# Mutating a nanobody against an acyl carrier protein

The starting design was a 122-residue nanobody set against a largely helical, acidic face of the acyl carrier protein of Diaphorina citri.

Target: ADEAPPGKPTFNEVTQRVLKVVKAYDKVTADKLTTESHFINDLGLDSLDHVEVIMAMEDEFGFEIPDRDAEKLLHVKDVIRYIADREDVYE

Starting nanobody: QVQLVESGGGLVQAGGSLRLSCAASGRTSNIYAVGWFRQAPGKERDIVAAIFLKNGRTYYADSVKGRFTISRDNAKNTVYLQMNSLKPEDTAVYYCNARSYEPGTDRRESSWGQGTQVTVSS

Structure prediction before any mutation:
Amino acid sequence: ADEAPPGKPTFNEVTQRVLKVVKAYDKVTADKLTTESHFINDLGLDSLDHVEVIMAMEDEFGFEIPDRDAEKLLHVKDVIRYIADREDVYE
Amino acid sequence: QVQLVESGGGLVQAGGSLRLSCAASGRTSNIYAVGWFRQAPGKERDIVAAIFLKNGRTYYADSVKGRFTISRDNAKNTVYLQMNSLKPEDTAVYYCNARSYEPGTDRRESSWGQGTQVTVSS
Repeated sequence: ADEAPPGKPTFNEVTQRVLKVVKAYDKVTADKLTTESHFINDLGLDSLDHVEVIMAMEDEFGFEIPDRDAEKLLHVKDVIRYIADREDVYE
Repeated sequence: QVQLVESGGGLVQAGGSLRLSCAASGRTSNIYAVGWFRQAPGKERDIVAAIFLKNGRTYYADSVKGRFTISRDNAKNTVYLQMNSLKPEDTAVYYCNARSYEPGTDRRESSWGQGTQVTVSS
């Protein structure tokens, strides 16, 4: 699970990069941010914040996330899993 | 520190067009995103479109894709929402929202305009 193909991030790298992107928001404190956090219920993001987070993930990882997929990414771990699946990265 | 004034709303027949403007003043250099939201009577305020100034990317709600276009005139500190092929379902108060960084920090803040009414008659 740690060993990714050449040119692919590891699962831990995906996790850390996702957390970095989320941490950039002023409503998010390090104390409240975990991989289990719900963007709206736990982190207090509104719909523009969520759009911005999804777009920032696209920019960070270099691929598009369609709206129908994005609407299901409500916890930090959902984003991590989605990106890991798209990058063929496993624990 | 950022003031927003919306304009361009009005009454229009279905199939018609309107262009909304959101003029920003004050400390505008730190604005990194502008969004248009709308709120129909008895409904929650929903995102319609957004433009992210850092990378130029745009977002559109599915209900308006292909009909609405968000754009910016950097020289005028103004963001536009061109609304074509209007439907009665588009009737709402439209609000502009600007997101900016607080001076000297990475913290973000949000400013709202007063809203402009759009009414689409059948």

All structures and binding outcomes here were computed, not measured. Numbering runs sequentially along each chain and follows no antibody scheme.

The nanobody's framework residues F37 and I47 rested against target L48, while F52 in CDR2 covered target L48, V51, E52 and M55. Around this mostly hydrophobic patch, binder arginines formed salt bridges: R57 with target E58 and D59, R99 with target D46 and D49, and R108 with target E52. Every mutation below was in the nanobody.

## Design 1: R57→Y, N97→H

R57 in CDR2 lay against target M55 while pairing with E58 and D59, and N97 in CDR3 grazed target L48. With these mutations, predicted affinity decreased, and the start remained the working design. No reliable pose emerged. Losing the charge beside two acids was a plausible cause, though H97 may have contributed.

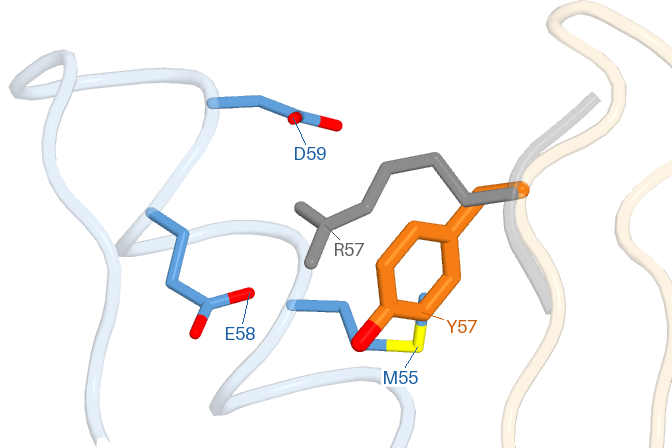
R57→Y overlaid on the earlier pose, with the old side chain gray, the new one orange, and target M55, E58 and D59 blue. Throughout, dashed lines are the polar contacts of just the one model drawn; only those that persist from model to model count as bonds in the text.

## Design 2: I31→L, N55→S, D106→S

These residues, one in each CDR, had no consistent contact with the target. With the mutations installed, the nanobody was predicted to be a superior binder and became the working design. Only S106 reached the target, brushing D26. Removing a negative charge near that aspartate may have eased repulsion, but the three effects could not be separated.

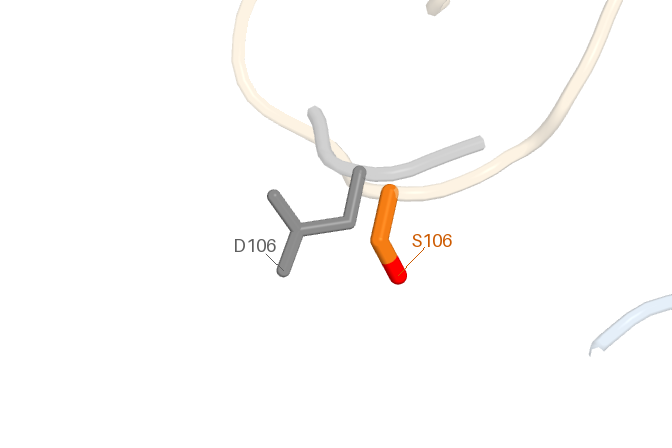
D106→S, with the old binder overlaid on the new pose and no target residue near enough to draw.

## Design 3: Y32→G, F52→Y

Y32 in CDR1 touched and hydrogen-bonded to target E52, and binder F52 covered the hydrophobic patch. The model expected binding to fall sharply, and the pair was dropped. The complex could not be placed with confidence. Glycine removed a hydrogen-bonding side chain, and the added hydroxyl at 52 may have suited its greasy surroundings poorly.

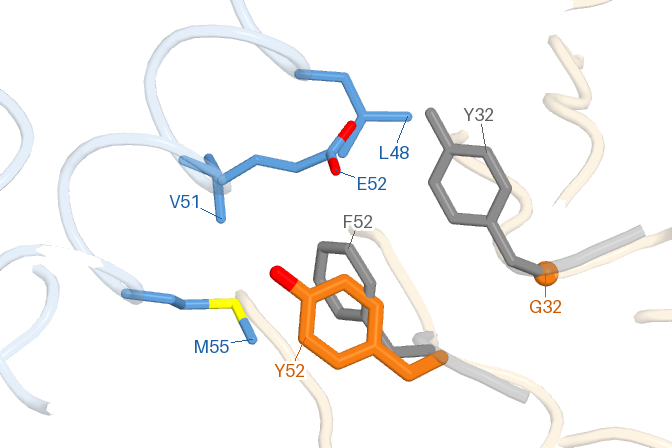
F52→Y and Y32→G overlaid on the earlier pose, with target L48, V51, E52 and M55.

## Design 4: Y32→S, F52→I, R107→Y

Binder Y32 and F52 both met target E52, with F52 also spanning L48, V51 and M55. R107 in CDR3 skimmed target D26. This form was predicted to grip less tightly and was set aside.

I52 kept target E52 and M55 but lost L48 and V51, S32 scarcely reached target E52, and Y107 made no lasting contact. Binder A33 gained contact with target E52, while R108 lost its packing and backbone hydrogen bond with target D26. Thinner coverage of the patch probably contributed.

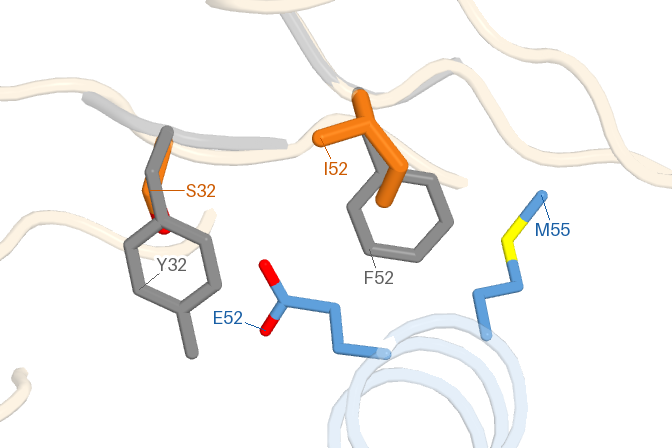
F52→I and Y32→S beside target E52 and M55, with the old binder overlaid on the new pose.

## Design 5: Y32→T, Y59→P

Y32 hydrogen-bonded to target E52, and Y59 in CDR2 leaned on target V51 and D67. Computed affinity decreased greatly, so neither mutation was kept. T32 lost steady contact, and P59 retained only target V51. Binder R57 gained a salt bridge to target D67, but R108 lost its bridge and packing with target D26. The smaller residues probably lacked tyrosine's reach, and proline may also have strained the backbone.

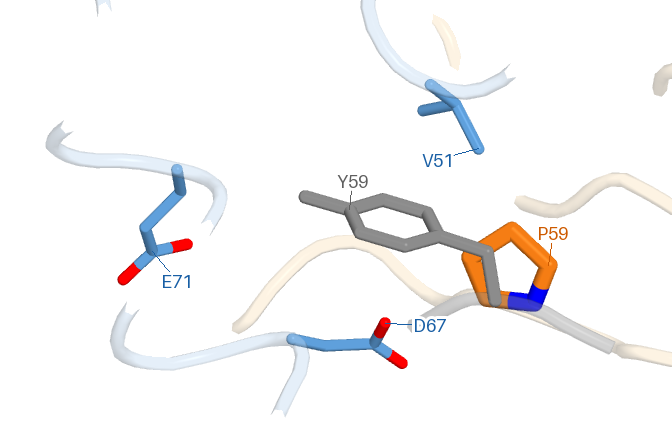
Y59→P with target V51, D67 and E71.

## Design 6: R99→Q, S106→D, R107→P

In CDR3, R99 bridged target D46 and D49, touched L48 and sat near the like-charged K27. Binder S106 and R107 brushed target D26. The mutant was predicted to be a far inferior binder and was discarded. It gave no trustworthy pose. Removing two positive charges and restoring a negative one likely clashed with the acidic surface, and proline could have reshaped the loop.

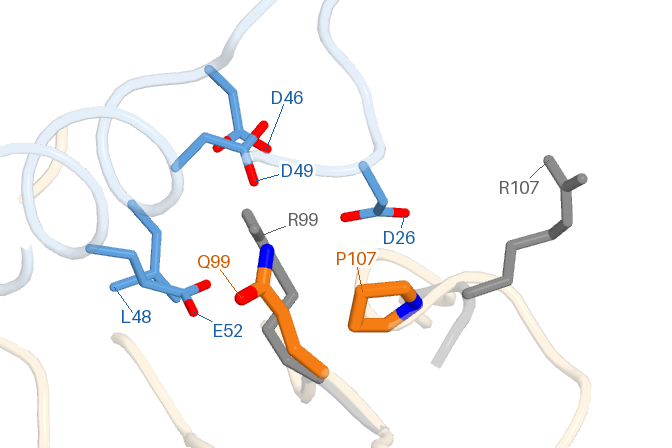
R99→Q and R107→P overlaid on the earlier pose, with target D26, D46, L48, D49 and E52.

## Design 7: A50→F, Y59→N, R108→V

A50 in CDR2 grazed target L48, and Y59 met target V51 and D67. R108 in CDR3 hydrogen-bonded to target Y25 and D26 and formed salt bridges with D26 and E52. Binding was expected to fall steeply, and the working design stood. No dependable pose was found. Valine could not reproduce arginine's salt bridges, a likely cost alongside crowding at 50 and the lost ring at 59.

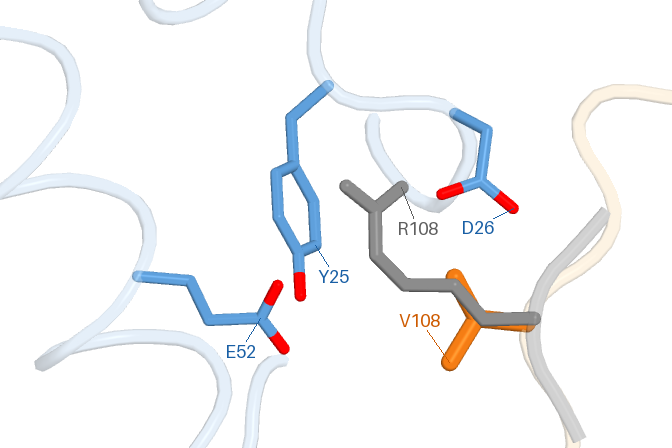
R108→V overlaid on the earlier pose, with target Y25, D26 and E52.

## Design 8: G35→T, Y59→Q

G35 in CDR1 lay just within reach of target L48, while Y59 rested on target V51 and D67. This form had a much looser predicted grip and was dropped. Its placement was uncertain. Threonine may have crowded target L48, or glutamine may have replaced the flat ring poorly.

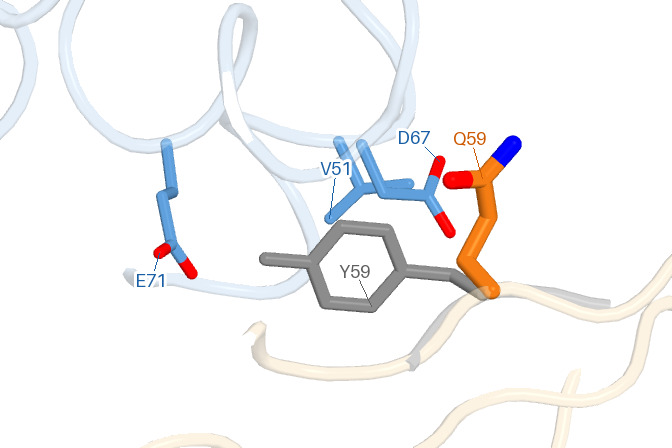
Y59→Q overlaid on the earlier pose, with target V51, D67 and E71.

## Design 9: R57→I

In the working design, R57 lay along target M55 and paired with E58. With this single mutation, predicted affinity decreased greatly, so arginine stayed. No convincing pose remained, but here the loss belonged to one position. Isoleucine offered hydrophobic surface without charge or length, suggesting that reaching the target's acids mattered.

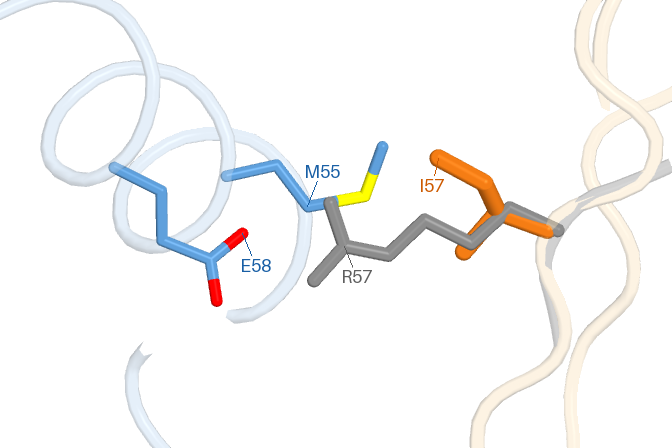
R57→I overlaid on the earlier pose, with target M55 and E58.

## Design 10: R99→K, R107→K

R99 paired with target D46 and D49 beside L48 and K27, and R107 skimmed target D26. With both lysines installed, the nanobody was modelled as a superior binder and became the working design. The lysines kept the same contacts, including the proximity of 99 to target K27. Conserving charge evidently preserved the salt bridges, but the contacts did not explain the gain.

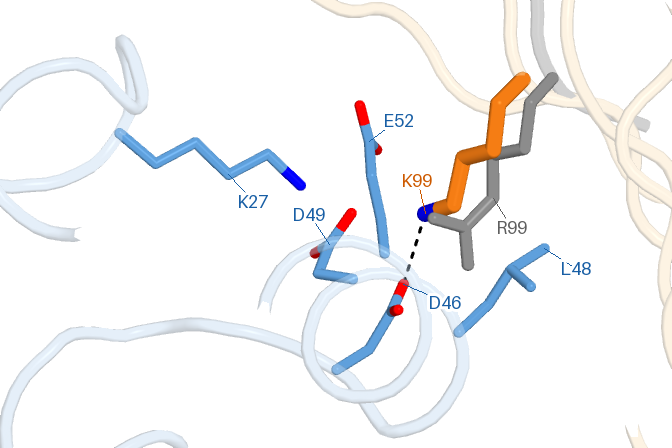
R99→K with target K27, D46, L48, D49 and E52.

## Design 11: A50→M, Y59→I, N97→F

A50 and N97 lightly touched target L48. Y59 lay on target V51 and D67 and now also hydrogen-bonded to E71. The model expected binding to fall sharply, and all three mutations were discarded. The pose was unresolved. Two larger side chains may have overfilled the space around target L48, while isoleucine removed the ring at 59.

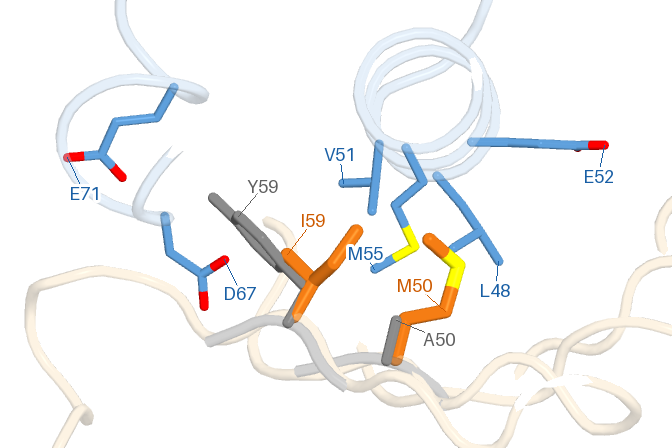
Y59→I and A50→M overlaid on the earlier pose, with target L48, V51, E52, M55, D67 and E71.

## Design 12: F52→L, R108→H

F52 covered the hydrophobic patch, and R108 engaged target Y25, D26 and E52. This form was predicted to grip far less tightly and was not kept. Like isoleucine earlier, L52 held target E52 and M55 but lost L48 and V51. H108 merely rested against target D26, and binder Y59 lost its hydrogen bond to target E71. Both reduced packing and missing salt bridges probably hurt.

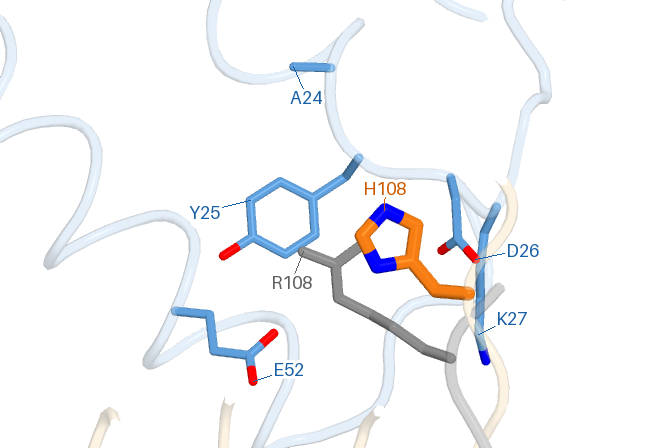
R108→H with target A24, Y25, D26, K27 and E52.

## Design 13: F52→W, R57→G, S106→R

F52 and R57 shared target M55, with R57 also bridging E58 and D59, while S106 brushed target D26. Predicted affinity decreased greatly, leaving the working design unchanged. No reliable complex was obtained. Losing R57 might have sufficed, so little could be concluded about W52 or R106.

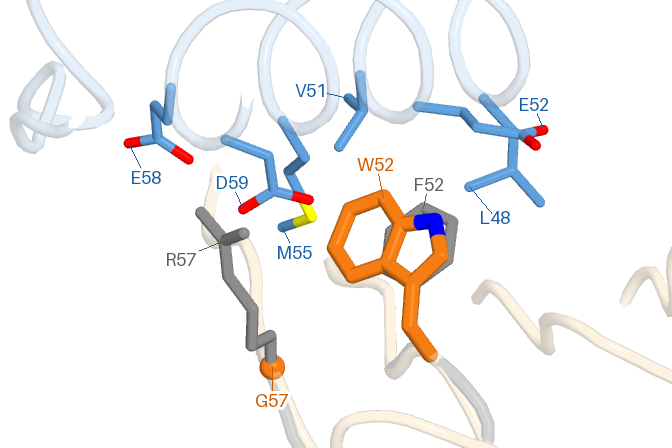
F52→W and R57→G overlaid on the earlier pose, with target L48, V51, E52, M55, E58 and D59.

## Design 14: A33→V, R57→A, K107→T

A33 in CDR1 grazed target L48, R57 bridged target E58 and D59, and K107 skimmed target D26. The mutant was computed to be a much poorer binder and was dropped. It had no well-defined pose. Removing two positive charges, particularly at 57, was the likeliest explanation.

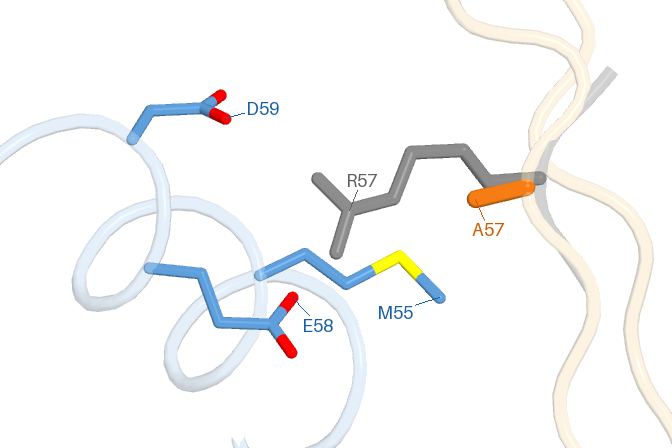
R57→A overlaid on the earlier pose, with target M55, E58 and D59.

## Design 15: R57→F, N97→Y, K107→R

R57 held target M55, E58 and D59, while N97 and K107 made glancing contacts with target L48 and D26, respectively. Binding was expected to fall heavily, and the mutations were set aside. The pose was again doubtful. Phenylalanine could not form salt bridges, and tyrosine may have crowded target L48.

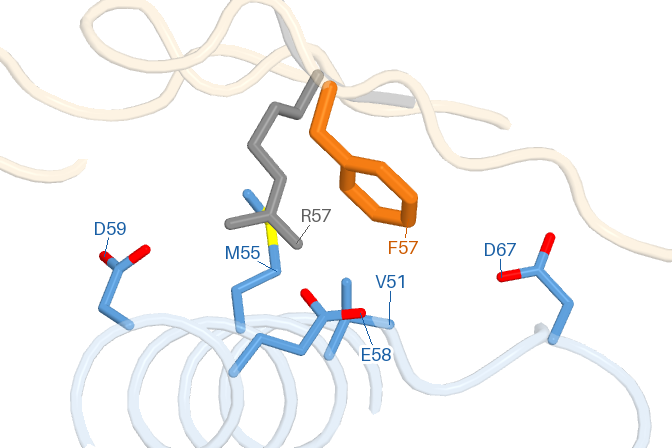
R57→F with target V51, M55, E58, D59 and D67.

## Design 16: Y59→F

Y59 rested on target V51 and D67 and hydrogen-bonded to E71. The Y59→F form was predicted to grip more tightly and became the working design. F59 lay against all three target residues, and binder D62 no longer sat close to the like-charged target E71. The hydroxyl appeared dispensable, and the gain may have come from ring packing or reduced repulsion.

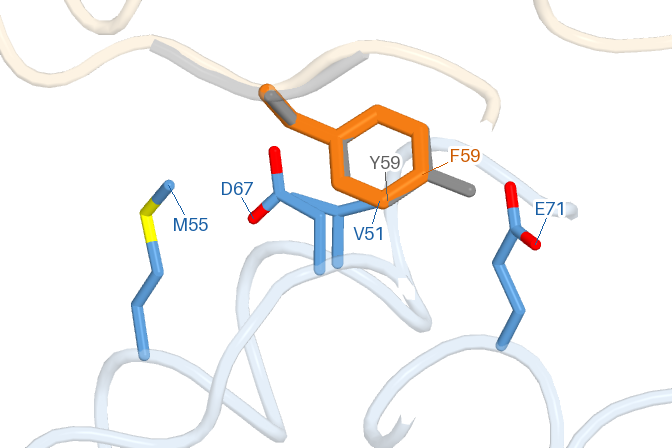
Y59→F with target V51, M55, D67 and E71.

## The final design

Design 16 was the best overall, carrying I31→L, N55→S, Y59→F, R99→K, D106→S and R107→K. Its predicted binding was far better than the start's, with moderate confidence in the modelled interface.

Final nanobody: QVQLVESGGGLVQAGGSLRLSCAASGRTSNLYAVGWFRQAPGKERDIVAAIFLKSGRTFYADSVKGRFTISRDNAKNTVYLQMNSLKPEDTAVYYCNAKSYEPGTSKRESSWGQGTQVTVSS

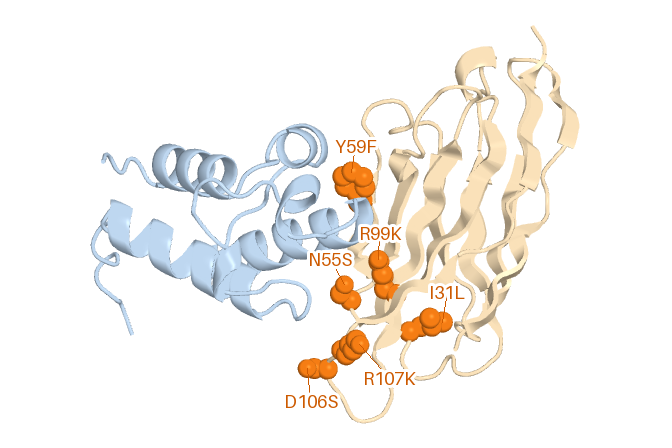
The final complex, with the target pale blue, the binder pale orange, and side chains that differ from the start as orange spheres.

## What this target wants

The predictions favored a hydrophobic center ringed by positive charge. On the binder, F37, I47 and F52 covered target L48, and phenylalanine was the preferred residue tried at both 52 and 59. Long cationic side chains met the surrounding acids: R57 at target E58 and D59, K99 at target D46 and D49, and R108 at target D26 and E52. Binder Y32 added packing against target E52, while framework Y60, D62 and K65 made polar contacts at target D67 and E71.

The clearest thing to avoid was replacing R57 with an uncharged residue. Designs that lost the rings at binder 32, 52 or 59, neutralized 99 or 108, or enlarged 33, 35, 50 or 97 beside target L48 also had weaker predicted binding, although those changes were only tested in combination.